# Varying a nanobody against ClpS

A glutamate projects from a helix of ClpS, the bacterial Clp protease adaptor, and three side chains of the starting nanobody converged on it.

The ClpS sequence: MPAEVEEVVDDVNTDIEQPAKVILFNDEWHTFDEVINQILKAVKCTRDKAELLTLEVHNTGKACVFEGQMSDCLSVSSILEEIALHTQIEY

The starting nanobody: QVQLVESGGGLVQAGGSLRLSCAASRSIPLFYRMGWYRQAPGKQRELVADITVFGRTNYADSVKGRFTIARDNAKNTAYLQMNSLKPEDTAVYYCNAPLHPDTDDELWGQGTQVTVSS

Computed backbone of the complex, before any changes:
């Protein structure tokens, strides 16, 4: 498929076959505050959600921090990796 | 089965202080959020304060500047320091910890009475 066609912008939802996911992995180099703040920057979620995701990454080793179209996932991953967090996009 | 146990309530004169404690019967799992609610006779239960595992706090407007919530994650325990108590603070105080942030499952303590005499 050339360029992802968004047929649903709130009201057309048939172009979303398999949403991609951004997976954030735990590391030993970042503080909780650094991770929380970067999730807030990348995902535009509530602080509660960013804290819960950070706790999940810490406790389980990884978490899905975003799910959506590939172009958005690339943006989210890029922002997270600005501070050398380790991510992977799954689709 | 995990239980929440409150302590520290009692009778105190207006202007006085009390410190409430809430401990889980076991430390696992670590609660993301712990908090205190209160209920006066004939009124609905209301949030007093809560705190996340990362130390972020939230207070009801009626208690800001007078009450301080804290937690000790190693003990999975929350504390509510209540200063400058007023008769309108008289209520049963309940400790609360949601089991999962995305569900309605939560633990409540049995409640501890706080009575502030004028």
């Amino acid at each position: 498929m050339p360029a992802e066609v968004e047929e649903v912008v709130d009201d057309v939802n048939t172009d979303i076959e398999q949403p991609a996911k951004v997976i954030l992995f735990n590391d030993e180099w970042h503080t909780f505050d650094e991770v929380i703040n970067q999730i807030l920057k990348a995902v535009k979620c509530t602080r509660d959600k960013a804290e819960l995701l950070t706790l999940e990454v810490h406790n389980t080793g990884k978490a899905c921090v975003f799910e959506g179209q590939m172009s958005d996932c690339l943006s989210v991953s890029s922002i997270l990796e600005e501070i050398a967090l380790h991510t992977q996009i799954e689709y | 089965q995990v239980q929440l146990v409150e302590s520290g309530g009692g009778l105190v004169q207006a202007g006085g202080s009390l410190r409430l404690s809430c401990a889980a019967s076991r430390s696992i799992p670590l609660f993301y959020r712990m908090g205190w609610y209160r209920q006066a006779p004939g009124k609905q239960r209301e949030l007093v304060a809560d705190i996340t595992v990362f130390g972020r706090t939230n207070y009801a407007d009626s208690v800001k500047g007078r009450f301080t919530i804290a937690r000790d994650n190693a003990k999975n325990t929350a504390y509510l320091q209540m200063n400058s108590l007023k008769p309108e603070d008289t209520a049963v105080y309940y400790c609360n910890a949601p089991l999962h942030p995305d569900t309605d499952d939560e633990l409540w303590g049995q409640g501890t009475q706080v009575t502030v005499s004028s």

All structures here were computed, and every verdict on binding comes from a prediction, not a measurement. Residues are numbered sequentially along each chain, without an antibody scheme.

That glutamate, Glu51, accepted hydrogen bonds from the nanobody's Tyr32 and Thr52 and formed a salt bridge with its Arg56. The nanobody's Phe54 lay against target Phe32, Ile36, Glu51 and Leu55, and its Pro101 against target Leu52. Each variant was built on, and compared with, the best design so far, called the template.

## Y32V and T52K

Combining Y32V in CDR1 with T52K in CDR2 gave a poorer predicted binder. Both original residues had hydrogen-bonded to target Glu51, and the tyrosine had also leaned on target Leu52. Lysine might in principle pair with the glutamate, but valine has neither tyrosine's reach nor its hydroxyl. No reliable pose emerged to show which change mattered.

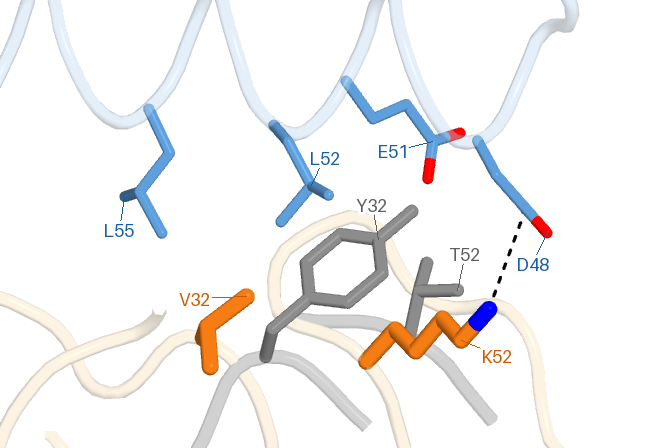
Y32V and T52K near target Asp48, Glu51, Leu52 and Leu55, with old side chains gray, new ones orange and target residues blue. The close-ups each come from a single predicted structure, whose polar contacts are dashed; some don't hold up in repeat predictions, and the text doesn't count them.

## Y32W and F54Y

With Y32W in CDR1 and F54Y in CDR2, predicted affinity was lower. Both positions stayed aromatic, yet the variant could not be placed with confidence. Tryptophan may have been too bulky beside target Glu51 and Leu52, or the added hydroxyl may have suited the nonpolar surface of target Phe32, Ile36 and Leu55 poorly.

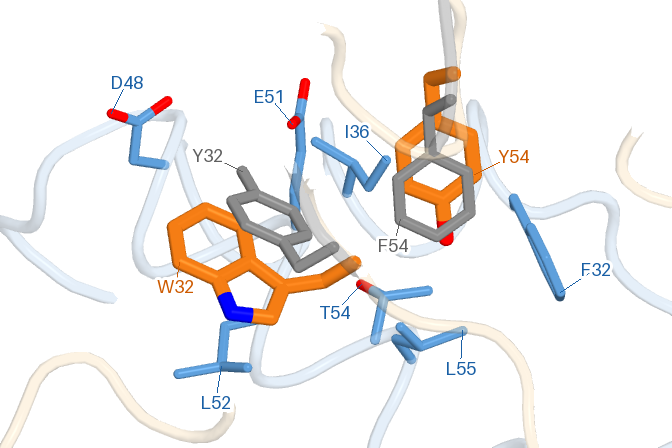
Y32W and F54Y, with target residues including Phe32, Ile36, Glu51, Leu52 and Leu55.

## I28T

The CDR1 substitution I28T left predicted affinity about the same. Neither isoleucine nor the smaller, more polar threonine kept a steady contact with ClpS, which probably explains the indifference. The template was retained.

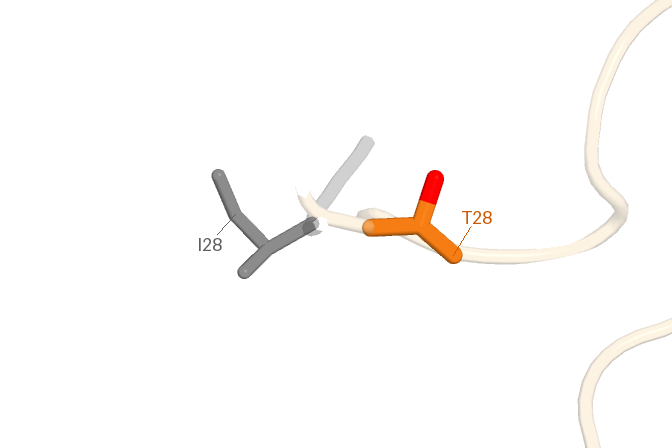
I28T, with no target residue near enough to draw.

## T52G

T52G, in CDR2, produced a comparable predicted binder and was not carried forward. Glycine gave up the threonine's hydrogen bond to target Glu51, and the pose shifted. The nanobody's Tyr32 also left Glu51, and its Arg33 lost a salt bridge to target Asp48. In exchange, its Leu30 settled against target Phe32, Leu55 and His58. New hydrophobic contact appears to have offset the lost polar bonds.

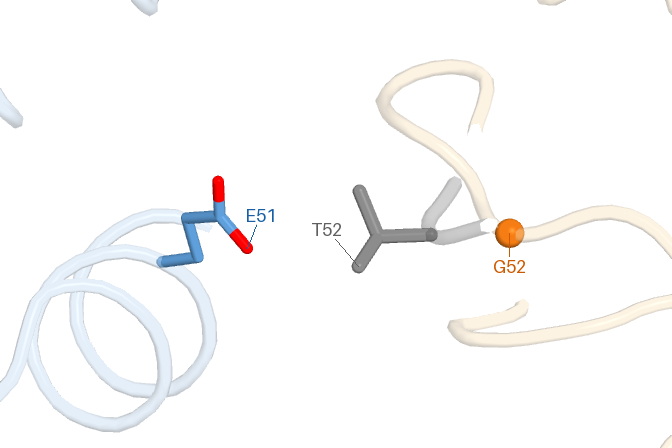
T52G beside target Glu51.

## Y32L and R56I

Predicted affinity was far lower with Y32L in CDR1 and R56I in CDR2. The tyrosine had hydrogen-bonded to target Glu51, and the arginine had formed salt bridges with target Asp48 and Glu51. Aliphatic replacements can do neither, so these carboxylates may have been left short of partners, though there was no dependable pose to confirm it.

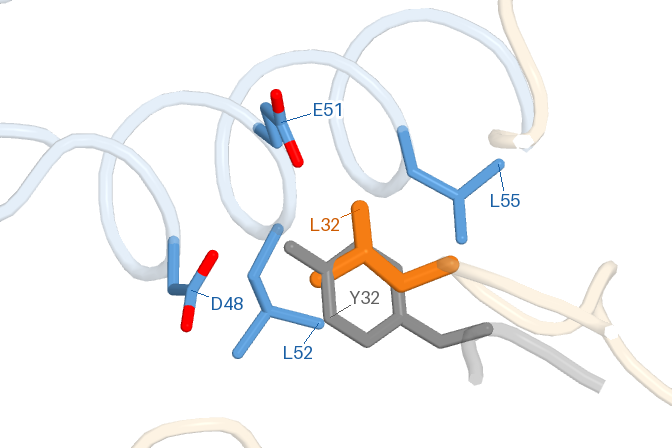
Y32L near target Asp48, Glu51, Leu52 and Leu55.

## I28N and R56Y

Pairing I28N in CDR1 with R56Y in CDR2 made a better predicted binder. For all its salt bridges, the nanobody's Arg56 had sat close to another positive charge, target Arg47. Tyrosine removed that likely repulsion while lying against target Glu51 and hydrogen-bonding to it. The new Asn28 only grazed target His58 and Asn59.

The pose shifted too. As with T52G, the nanobody's Tyr32 left target Glu51 and its Arg33 left target Asp48. Its Pro29 now met target Asn59, and its Leu30 met target Phe32 and His58. Neither substitution could be credited alone, and both entered the template.

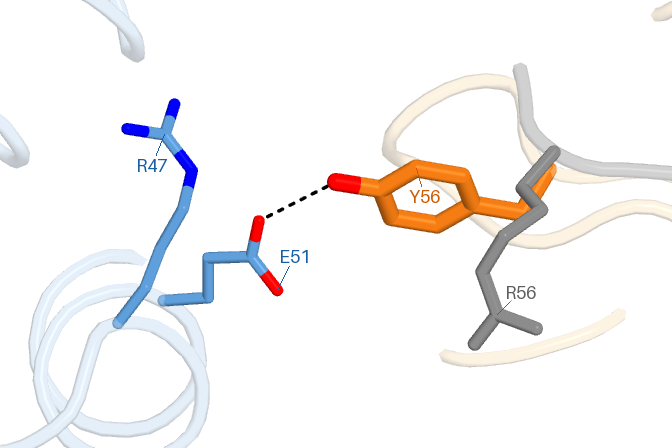
R56Y near target Arg47 and Glu51, with the old binder laid onto the new pose.

## R33S and Y56P

With R33S in CDR1 and Y56P in CDR2, predicted affinity was higher. Proline surrendered the tyrosine's contacts with target Glu51, so that hydrogen bond was evidently dispensable. Nanobody position 33 had no steady contact before or after, but its Leu30 gained one with target Leu55. Proline may have stiffened CDR2, or losing an unpaired arginine may have helped; the contacts do not settle it. This variant became the template.

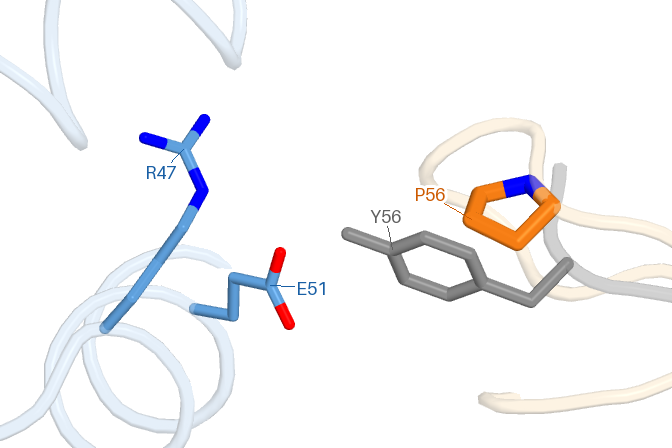
Y56P near target Arg47 and Glu51.

## L30S and V53S

The variant carrying L30S in CDR1 and V53S in CDR2 was a far poorer predicted binder. The leucine and valine had both rested on target Phe32 and Leu55, with the leucine also reaching target His58. Small, polar serines would cover this hydrophobic patch badly, a plausible reason why no convincing pose was found.

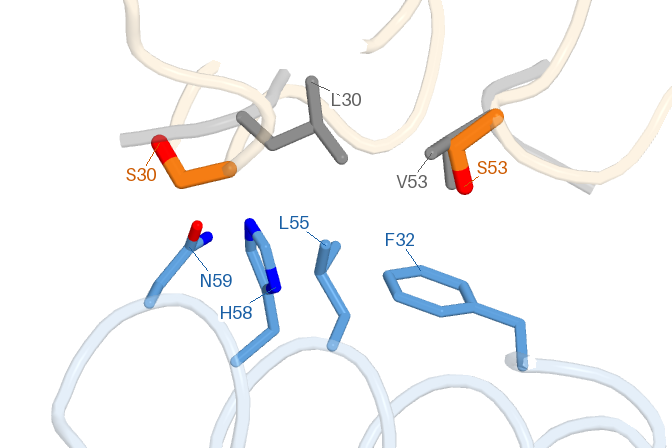
L30S and V53S laid onto the earlier design's pose, near target Phe32, Leu55, His58 and Asn59.

## P29F

P29F, in CDR1, left predicted affinity far lower. Phenylalanine lay against target Asn59 as proline had. The nanobody's Asn28 gained a backbone hydrogen bond with target His58, while its Leu30 lost touch with target Leu55. These modest changes hardly explain so large a drop. Proline restricts the backbone, and that restraint may have shaped the loop for binding.

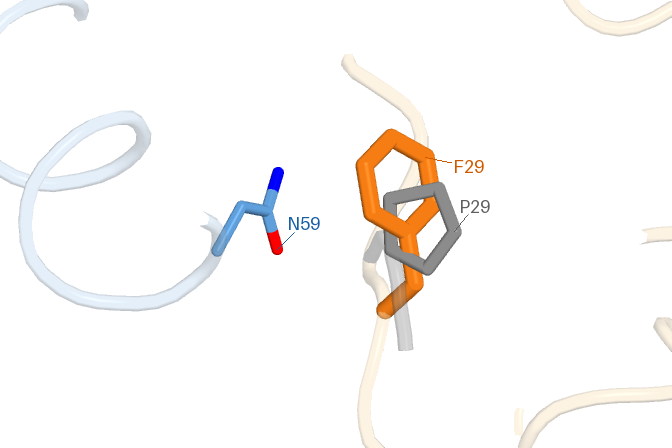
P29F beside target Asn59.

## P29F and D102E

Joining P29F to the CDR3 substitution D102E also gave a far poorer predicted binder than the template. The contacts changed just as with P29F alone, and neither acid at nanobody position 102 held on to ClpS. Losing the proline was the likely cause, with no evident rescue from the longer acidic side chain.

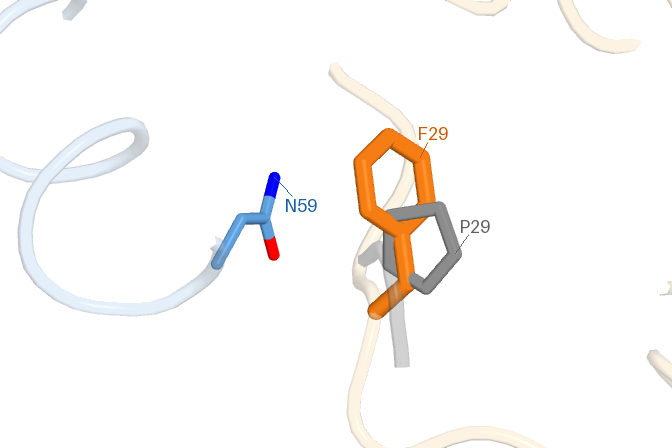
P29F in the double variant, beside target Asn59.

## N28D and L30V

Two CDR1 substitutions, N28D and L30V, brought much lower predicted affinity. Aspartate lost the asparagine's light contact with target His58 and Asn59. Valine still met target Leu55 and His58 and kept the backbone hydrogen bond to Asn59, but no longer reached target Phe32. The nanobody's Val53 also parted from target Leu55. Side-chain length may therefore matter at position 30, although the new negative charge could share the blame.

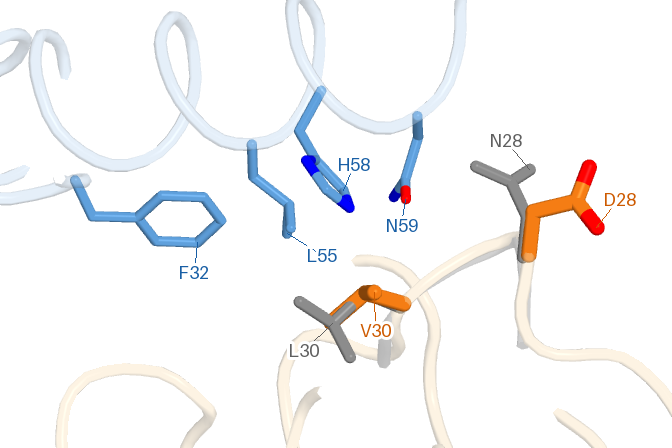
N28D and L30V near target Phe32, Leu55, His58 and Asn59.

## V53A and L99V

V53A in CDR2, together with L99V in CDR3, yielded a poorer predicted binder. Where the nanobody's Val53 had pressed against target Phe32 and Leu55, alanine merely brushed Phe32. Shortening its Leu99 removed a faint contact with target Leu55. Position 53 lost more and is the likelier cause, but it was not tested alone.

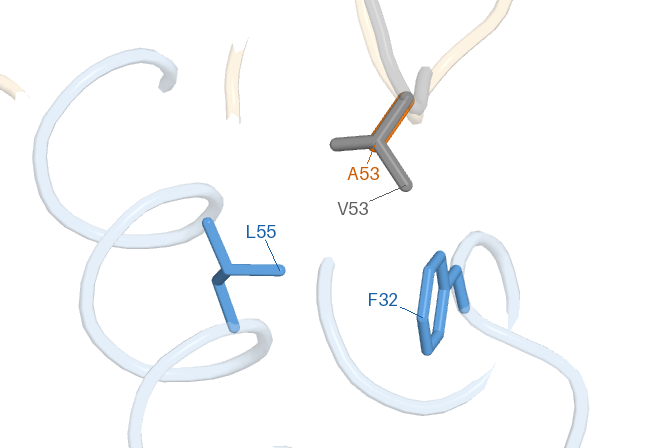
V53A near target Phe32 and Leu55.

## L30S

On its own, L30S in CDR1 made predicted affinity far lower, and no trustworthy pose remained. This substitution was thus damaging even without V53S. Serine could in principle keep the backbone hydrogen bond to target Asn59, so the loss probably lay in the leucine side chain and its fit against target Phe32, Leu55 and His58.

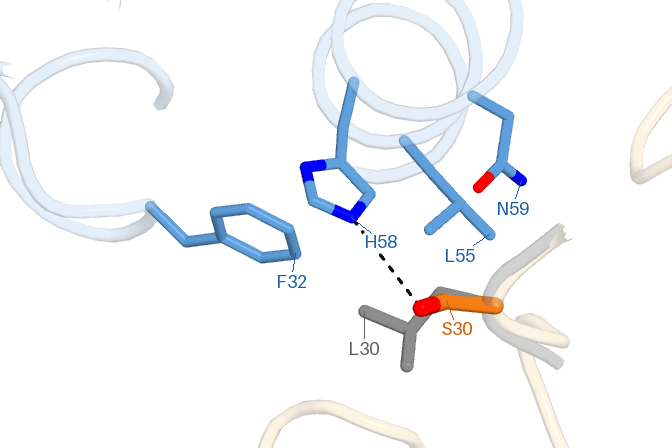
L30S near target Phe32, Leu55, His58 and Asn59.

## F31P

The CDR1 variant F31P was a better predicted binder and became the template. Neither residue had a lasting contact with ClpS, and the nanobody's Leu30 actually lost its contact with target Leu55, so the contacts do not explain the gain. A second proline flanking Leu30 may have steadied the loop. The result also suggests that losing the same contact was not the main trouble with P29F.

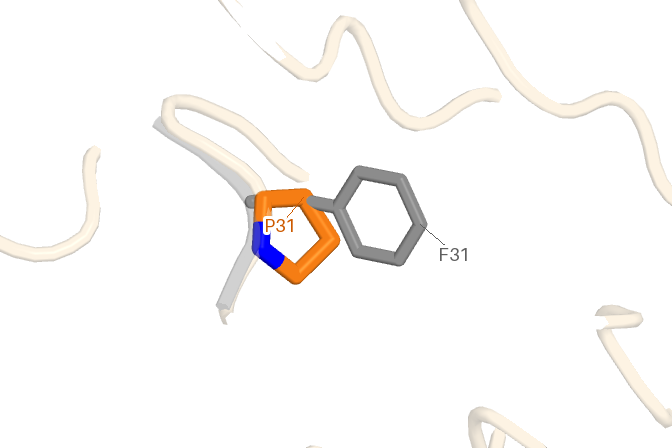
F31P, with no target residue close enough to show.

## P29L and F54H

Introducing P29L in CDR1 and F54H in CDR2 produced a much poorer predicted binder, whose placement was uncertain. The proline had rested on target Asn59, and the phenylalanine on target Phe32, Ile36 and Glu51. Leucine may have loosened the loop, while the more polar histidine may have matched that largely hydrophobic surface less well. Their effects could not be separated.

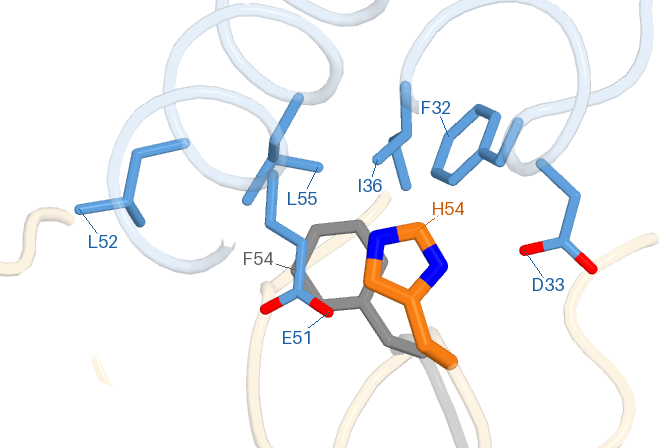
F54H laid onto the earlier design's pose, with target residues including Phe32, Ile36, Glu51 and Leu55.

## P29H

Predicted affinity was lower with P29H in CDR1. Histidine preserved the contact with target Asn59, so no missing contact accounts for the decline. Every variant that replaced this proline fared worse, which fits a role in shaping the backbone.

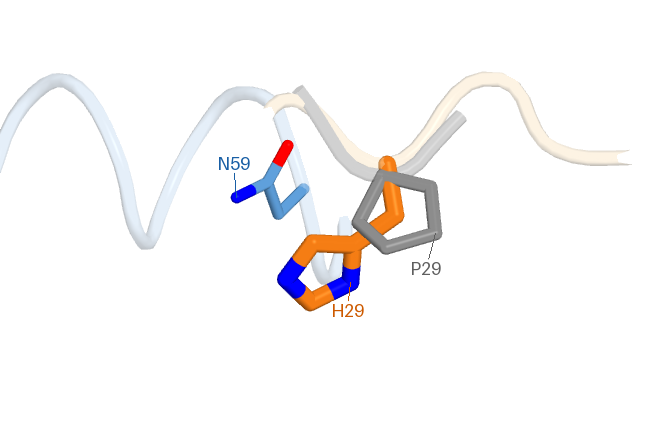
P29H beside target Asn59.

## The resulting design

The best design was the F31P variant, which differed from the start by I28N, F31P, R33S and R56P. It was a far better predicted binder than the starting nanobody, although its interface was modelled with only moderate confidence.

Its sequence: QVQLVESGGGLVQAGGSLRLSCAASRSNPLPYSMGWYRQAPGKQRELVADITVFGPTNYADSVKGRFTIARDNAKNTAYLQMNSLKPEDTAVYYCNAPLHPDTDDELWGQGTQVTVSS

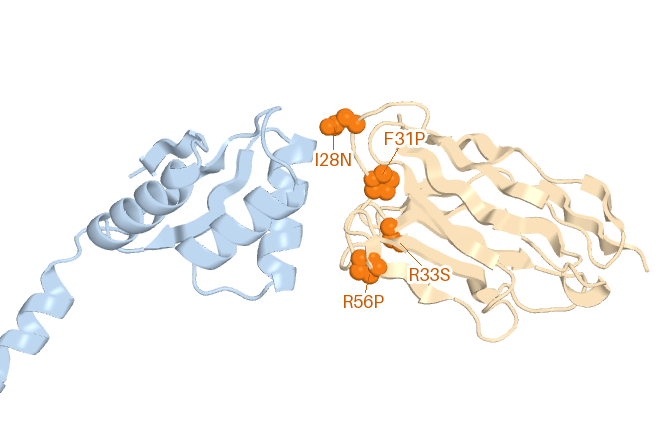
The final complex, with ClpS pale blue, the nanobody pale orange and side chains that differ from the start as orange spheres.

## What ClpS wants from a binder

The predictions favored hydrophobic cover for the helical surface around target Phe32 and Leu55. On the nanobody, that meant a leucine at 30 reaching target Phe32 and His58, a valine at 53 against target Phe32 and Leu55, and a nonpolar aromatic ring at 54 over target Phe32, Ile36 and Glu51. The nanobody's Tyr32 and Pro101 covered target Leu52, with the tyrosine also on Leu55.

Beside target His58 and Asn59, the favored CDR1 had prolines at 29 and 31, probably for rigidity. Its Asn28 hydrogen-bonded to the backbone of target His58, and its Leu30 backbone to target Asn59. The original salt bridges to target Asp48 and Glu51 proved unnecessary in this pose.

The predictions argued against small polar residues at nanobody position 30 and against replacing Pro29. Less firmly, because the substitutions came in pairs, they discouraged shrinking the nanobody's Val53, making its Phe54 more polar, replacing its Tyr32, or keeping a positive charge beside target Arg47.